Researcher: The target is an interleukin family protein from Theria: MKGSRLAFGLLSVMFCLLWAPSTGFKTLHLGSCVITTNLEEIQSGFSKIRDTVQAKDENIDIRILRRTESLQDTKPSARCCLLRHLLRLYLDRVFKNYQTFDHNTLRNISSLANSFLTIKKGLRLCHARMTCRCGEEATEKYSQILSHFEKLDLQEAVVKALGELDILLRWMEETE

The starting minibinder is: DDDDDDDDDKFFFKEYEDENGEKYYLLFFKGRFYFFNFEELLAFIAKYGPNSEELQEVLAEVLASQ

Predicted starting complex, target first:
Amino acid sequence: MKGSRLAFGLLSVMFCLLWAPSTGFKTLHLGSCVITTNLEEIQSGFSKIRDTVQAKDENIDIRILRRTESLQDTKPSARCCLLRHLLRLYLDRVFKNYQTFDHNTLRNISSLANSFLTIKKGLRLCHARMTCRCGEEATEKYSQILSHFEKLDLQEAVVKALGELDILLRWMEETE
Amino acid sequence: DDDDDDDDDKFFFKEYEDENGEKYYLLFFKGRFYFFNFEELLAFIAKYGPNSEELQEVLAEVLASQ
């Protein structure tokens, strides 16, 4: 440690590069909050269940998350808070309540839930640093999403929200 | 205040049954989700359960339902 601080820093950077940093990681720029997540792994996990969960959605005319474009027009300063609320909705109301007879679907849902927990913990750190403040835009957008969720019977809402993960993941992929 | 959600203290347990009557379990314990069959659940409880009132209650419930 004495006088090797610079050499240690250079070796650490070189070691990380040589040990092959994971492809598919994305840096999410959510206003002043910046987090890194393995978004490609999350998208891959959802793709394993997408057709199954979307086939169960019988009310195709109703949307809980609006079209991807609606999320995309969220100002950068509102993105962190909106995403934090959406992760909470999925963790607290969706993943825990999904009913299926297929154990492979449940396994993939638990993996997705753990990935969402990791992102939520990153956003909680931003909140503690005052870089994830909730303003009027984020609060209003989430209130509308929650209203659409609560308009449906719980099991119908859960199935629809799970199938709409492609909308949420697209928004995260296109957030810069 | 909407930010005081400490996931490390939360607990959730739910039993599932597949088409063949086989039981599976979703557990949230100490900030992480676990998906178990029966044998995996028992092994987890044997390892982590002696100091957890919640896991001891899960064990009692699962054994009573067998």

Modeller: All structures and effects of sequence changes discussed here come from computational prediction, not measurement.

Researcher: Do D7E and Y16F strengthen the binder's predicted hold on the target?

Modeller: No, predicted binding gets weaker, so the starting design remains the template. The binder's loop residue 7 keeps its salt bridge to target Lys120 but no longer rests against Leu117. On the first strand, Phe16 meets target Leu106 as tyrosine did. The lost contact may matter, but the two effects can't be separated.

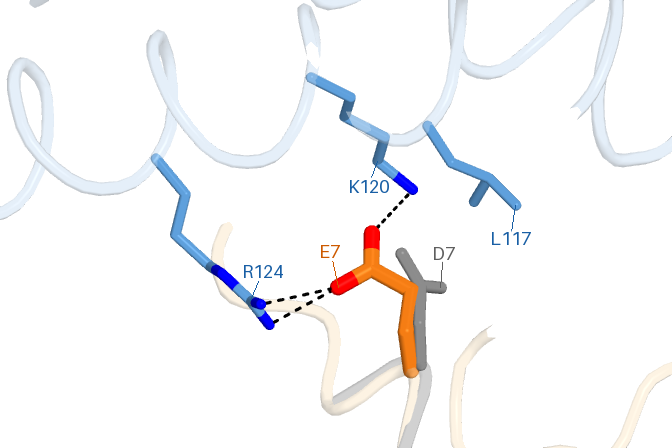
D7E near target Lys120, Leu117 and Arg124, with the old side chain gray, the new one orange and target residues blue. Here and below, any dashes link polar atoms that lie close in one sampled model; the description keeps to bonds found in a majority of the models.

Researcher: How do D2S and D3Y change affinity?

Modeller: They probably leave it unchanged. In the binder's acidic opening loop, Ser2 gives up only glancing contacts, while Tyr3 lies against target Arg88 and hydrogen-bonds to it. Binder Asp5 also pairs with that arginine. These gains don't register, and the template stays.

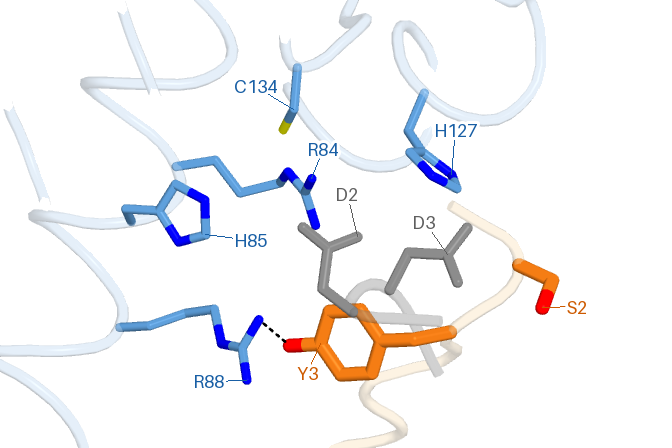
D2S and D3Y near target Arg84, Arg88 and His127.

Researcher: Suppose I say F35A would impair recognition. True?

Modeller: Not true; predicted recognition improves, and this becomes the template. On the binder's third strand, Phe35 touched target His103, Leu106 and Arg107. Alanine keeps the latter two and adds a backbone hydrogen bond to Arg107. Binder Tyr16 now reaches target Thr100 and the Tyr98 backbone, and binder Leu26 meets Leu106. Removing the ring seems to let the sheet settle closer.

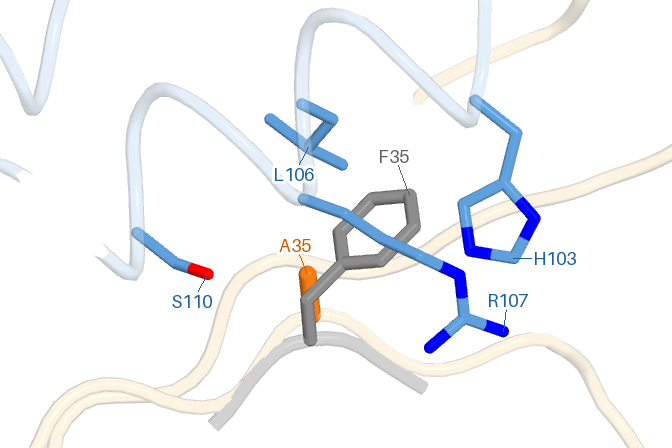
F35A beside target His103, Leu106 and Arg107.

Researcher: How would you describe the impact of E17Q with A35M?

Modeller: Strongly negative, most likely, so neither is kept. Binder residue 17 only grazes the target either way. Met35 reaches target His103 but loses the backbone bond to Arg107. Binder Leu26, Phe33 and Glu40 lose contact with target Leu106, Ser110 and Arg107, respectively, despite new salt bridges from the acidic loop. I suspect renewed bulk at 35, though it isn't isolated.

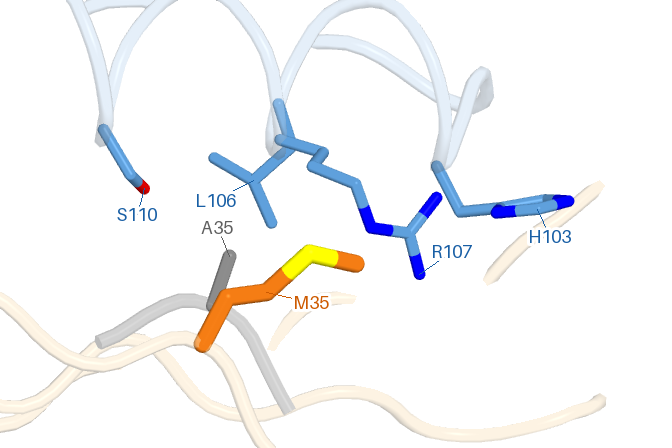
A35M beside target His103, Leu106 and Arg107.

Researcher: Quick check on Y16F with F33N: gain, loss, or wash?

Modeller: A large predicted loss, and the template stands. No reliable bound arrangement emerges, so I can't describe new contacts. The binder's third-strand Phe33 lay against target Lys96, Ser110, Ala113 and Leu117, a largely nonpolar surface that small, polar asparagine would cover poorly. Binder residue 16 also loses the hydroxyl that bonded to target Tyr98, so both could contribute.

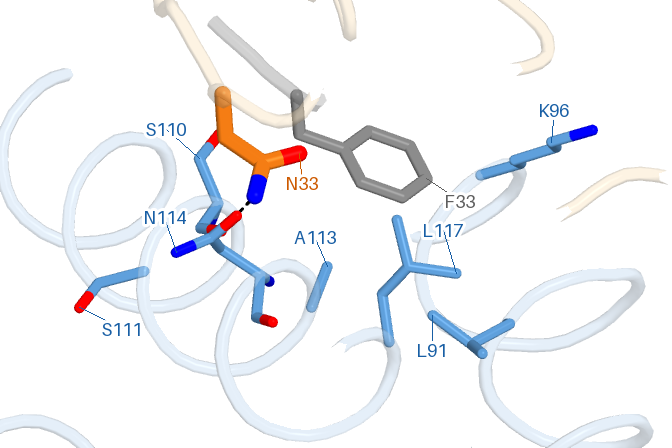
F33N with target Lys96, Ser110, Ala113, Asn114 and Leu117.

Researcher: Does E19K retain, exceed, or fall short of the template's binding?

Modeller: It is expected to retain it, and isn't adopted. The binder's loop residue Glu19 leaned on target Phe101, whereas lysine just brushes it. Neither that contact nor the charge seems important.

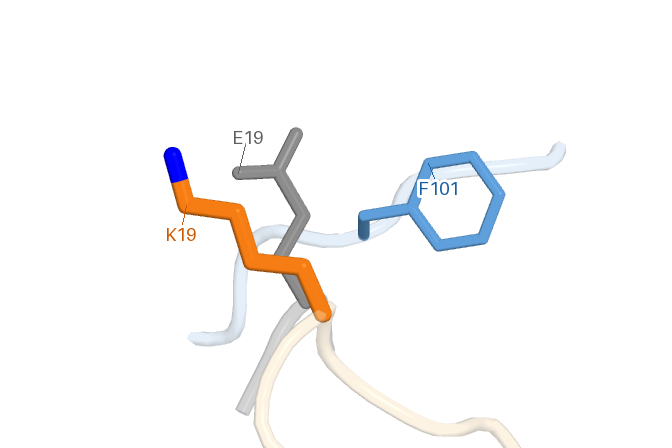
E19K beside target Phe101.

Researcher: Do Y16F and Y24F together strengthen binding?

Modeller: Yes, in the prediction, and both enter the template. On the binder's second strand, Tyr24 touched only target His103. Phe24 nestles against Thr100, Phe101, Asp102, His103 and Leu106. Binder Phe16 loses the bond to target Tyr98 but keeps Thr100 and Leu106. Without hydroxyls that are costly to bury, the rings may fit more snugly.

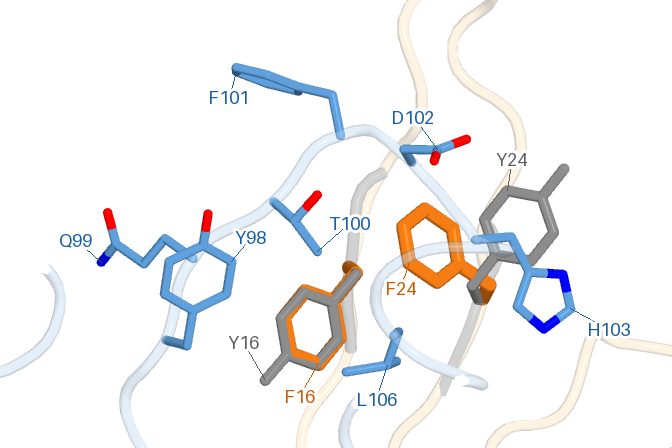
Y16F and Y24F against the target stretch from Tyr98 to His103, plus Leu106.

Researcher: What does D5E do to affinity?

Modeller: Probably nothing much, so the template stays. This binder loop residue trades a faint touch on target Arg124 for one on Arg88, while binder Asp6 settles against Arg124. The charge is conserved, and the extra length finds no firm partner.

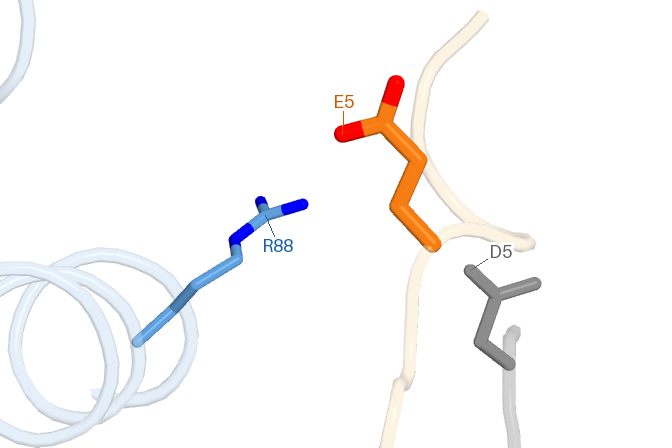
D5E near target Arg88, with the old binder laid onto the new pose.

Researcher: D18E with A35Q would impair recognition. True?

Modeller: True, as modelled, and both are dropped. The binder's first-strand residue 18 remains marginal. Gln35 gains a hydrogen bond to target His103, but binder Phe33 loses target Ser110, as happened with Met35. That again suggests crowding at 35.

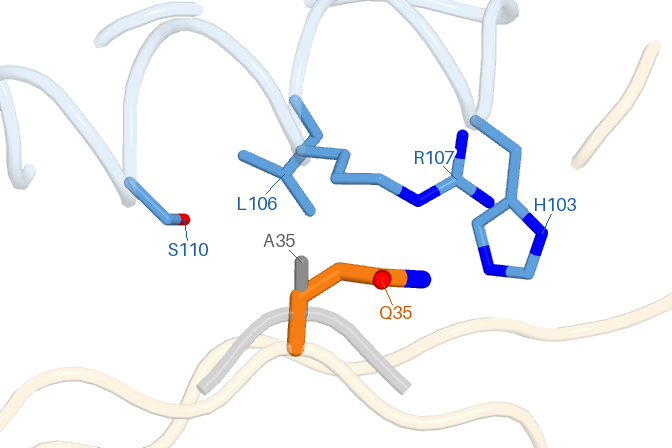
A35Q beside target His103, Leu106, Arg107 and Ser110.

Researcher: How would you describe the impact of F11L?

Modeller: Negligible, most likely; the template is unchanged. Neither side chain at this binder loop position makes lasting contact with the target. Binder Asp7 loses its bridge to target Lys120, and binder Phe28 leaves target Leu117, without evident cost.

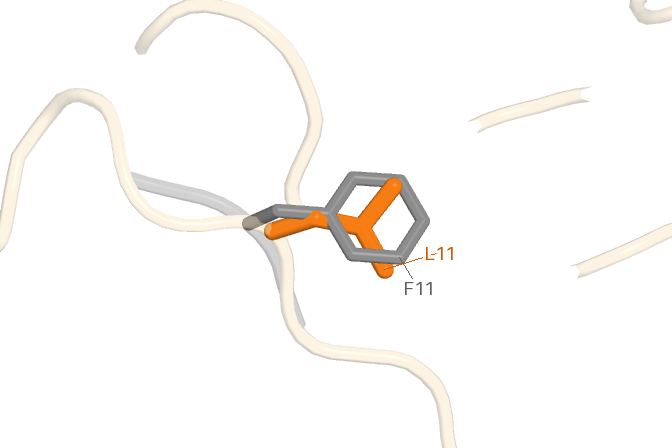
F11L, with no target residue close enough to draw.

Researcher: D18E with E19L: gain, loss, or wash?

Modeller: A predicted wash, so neither carries forward. Binder Glu18 skims target Phe101 and His103, and binder Leu19 makes a nonpolar contact with Phe101 to no apparent benefit. Tolerance of Glu18 here points toward Gln35 as the earlier problem.

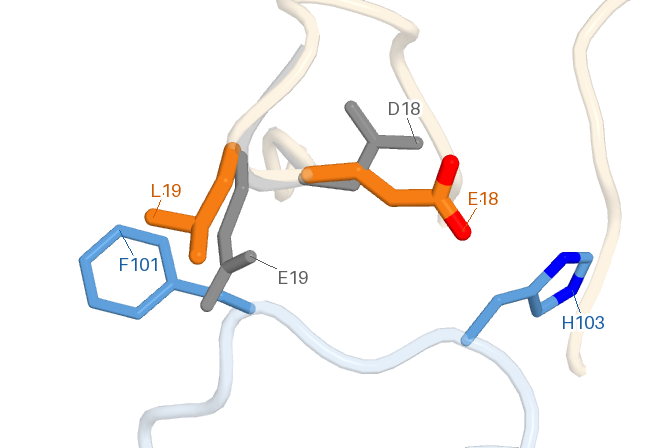
D18E and E19L near target Phe101 and His103.

Researcher: Does D3S with R32F retain, exceed, or fall short of the template's binding?

Modeller: It retains it, by prediction, and the template stays. Binder Ser3 loses the salt bridge to target Arg88, while the third strand's Phe32 rests on target Asn114 as arginine did. Neither charge looks essential, although opposing effects could cancel.

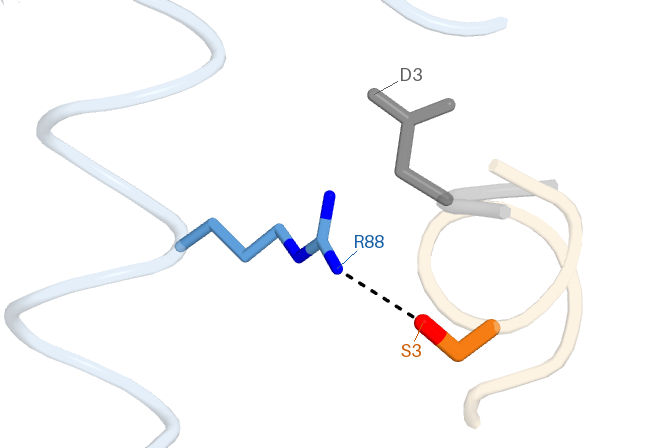
D3S near target Arg88, with the old binder laid onto the new pose.

Researcher: Do D3N and K14F strengthen the binder's hold?

Modeller: No, computed binding stays roughly where it was, and neither is kept. Neutral binder Asn3 lets go of target Arg88, and the first strand's Phe14 only grazes target Lys96. Binder Leu26 takes over Lys96 from Phe33, which picks up target Leu91 and Asn114. The contacts seem merely to be redistributed.

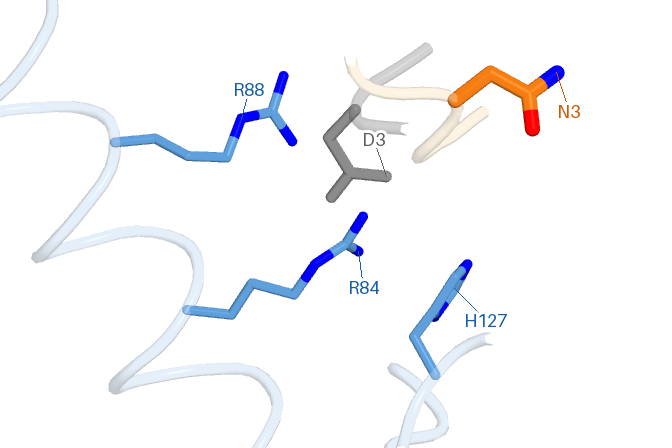
D3N near target Arg84, Arg88 and His127.

Researcher: How does F24L change affinity?

Modeller: It probably lowers it, so binder Phe24 stays. Leucine keeps target Asp102 and His103 but loses Thr100, Phe101 and Leu106. Binder Phe16 slips from target Thr100 to Gln99, and a new backbone bond from binder Glu19 to target Phe101 doesn't compensate. Being nonpolar seems insufficient without the broad, flat ring.

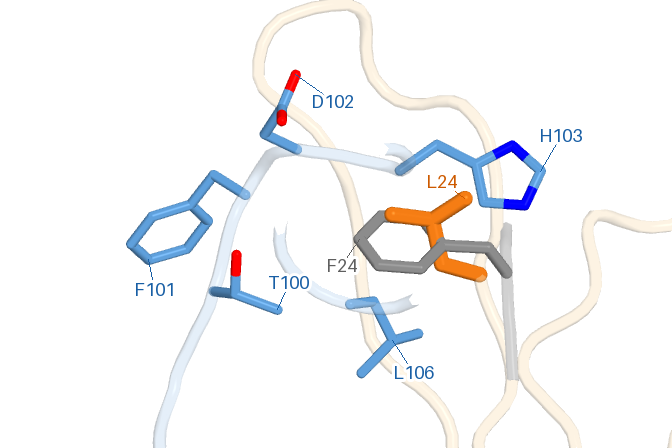
F24L with target Thr100, Phe101, Asp102, His103 and Leu106.

Researcher: F24Y would impair recognition. True?

Modeller: True, and severely in the prediction, so the template stands. Binder Tyr24 touches only target His103, and binder Phe16 loses target Thr100. The sole difference is a hydroxyl, which apparently keeps the ring from seating. This supports position 24 as the source of the earlier paired gain.

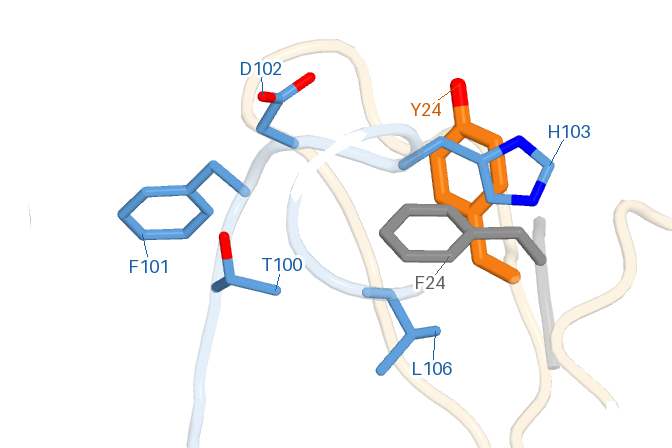
F24Y with target Thr100, Phe101, Asp102, His103 and Leu106.

Researcher: How would you describe the impact of E17R?

Modeller: Negligible, most likely, and it isn't adopted. Either side chain on the binder's first strand just skims target Thr100 and Phe101, which may be why reversing the charge matters so little.

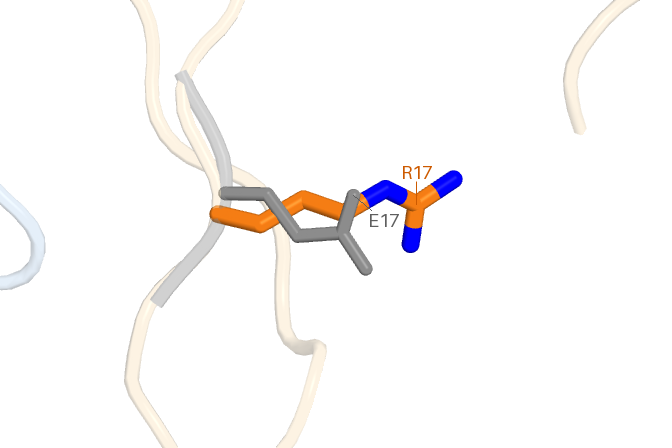
E17R, with no target residue close enough to draw.

Researcher: Which design is best overall?

Modeller: The one carrying F35A, Y16F and Y24F, which has a confidently modelled interface and is predicted to bind far better than the start: DDDDDDDDDKFFFKEFEDENGEKFYLLFFKGRFYAFNFEELLAFIAKYGPNSEELQEVLAEVLASQ

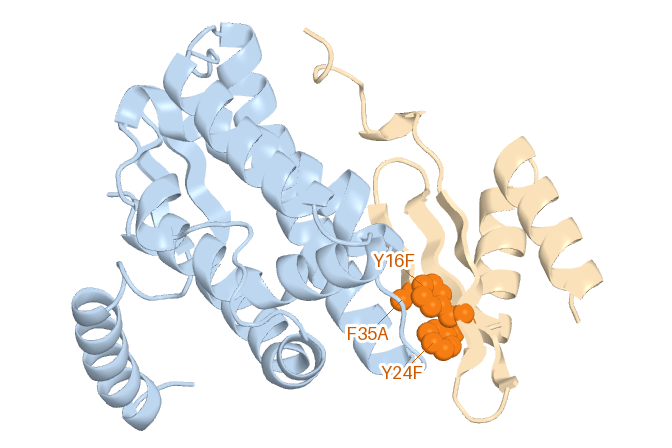
The final complex, with the target pale blue, the binder pale orange and side chains that differ from the start as orange spheres.

Researcher: What does this target want from a binder?

Modeller: The predictions favor a close-fitting, largely nonpolar sheet. Most clearly, they favor phenylalanine at binder position 24, against the target's Thr100 to His103 stretch and Leu106, and small alanine at 35, against target Leu106 and Arg107. Binder Phe16 and Leu26 also cover Leu106, though Phe16 shows no benefit on its own. Binder Phe33, spanning target Lys96 to Leu117, looks worth keeping, on less direct evidence.

Acidic binder residues complement target Arg84, Arg88, Arg107, Lys120 and Arg124, but some of those salt bridges appear dispensable, and peripheral binder positions such as 17 and 19 tolerate charge reversal. The predictions argue against tyrosine or leucine at 24, bulk at 35, and probably a small polar side chain at 33.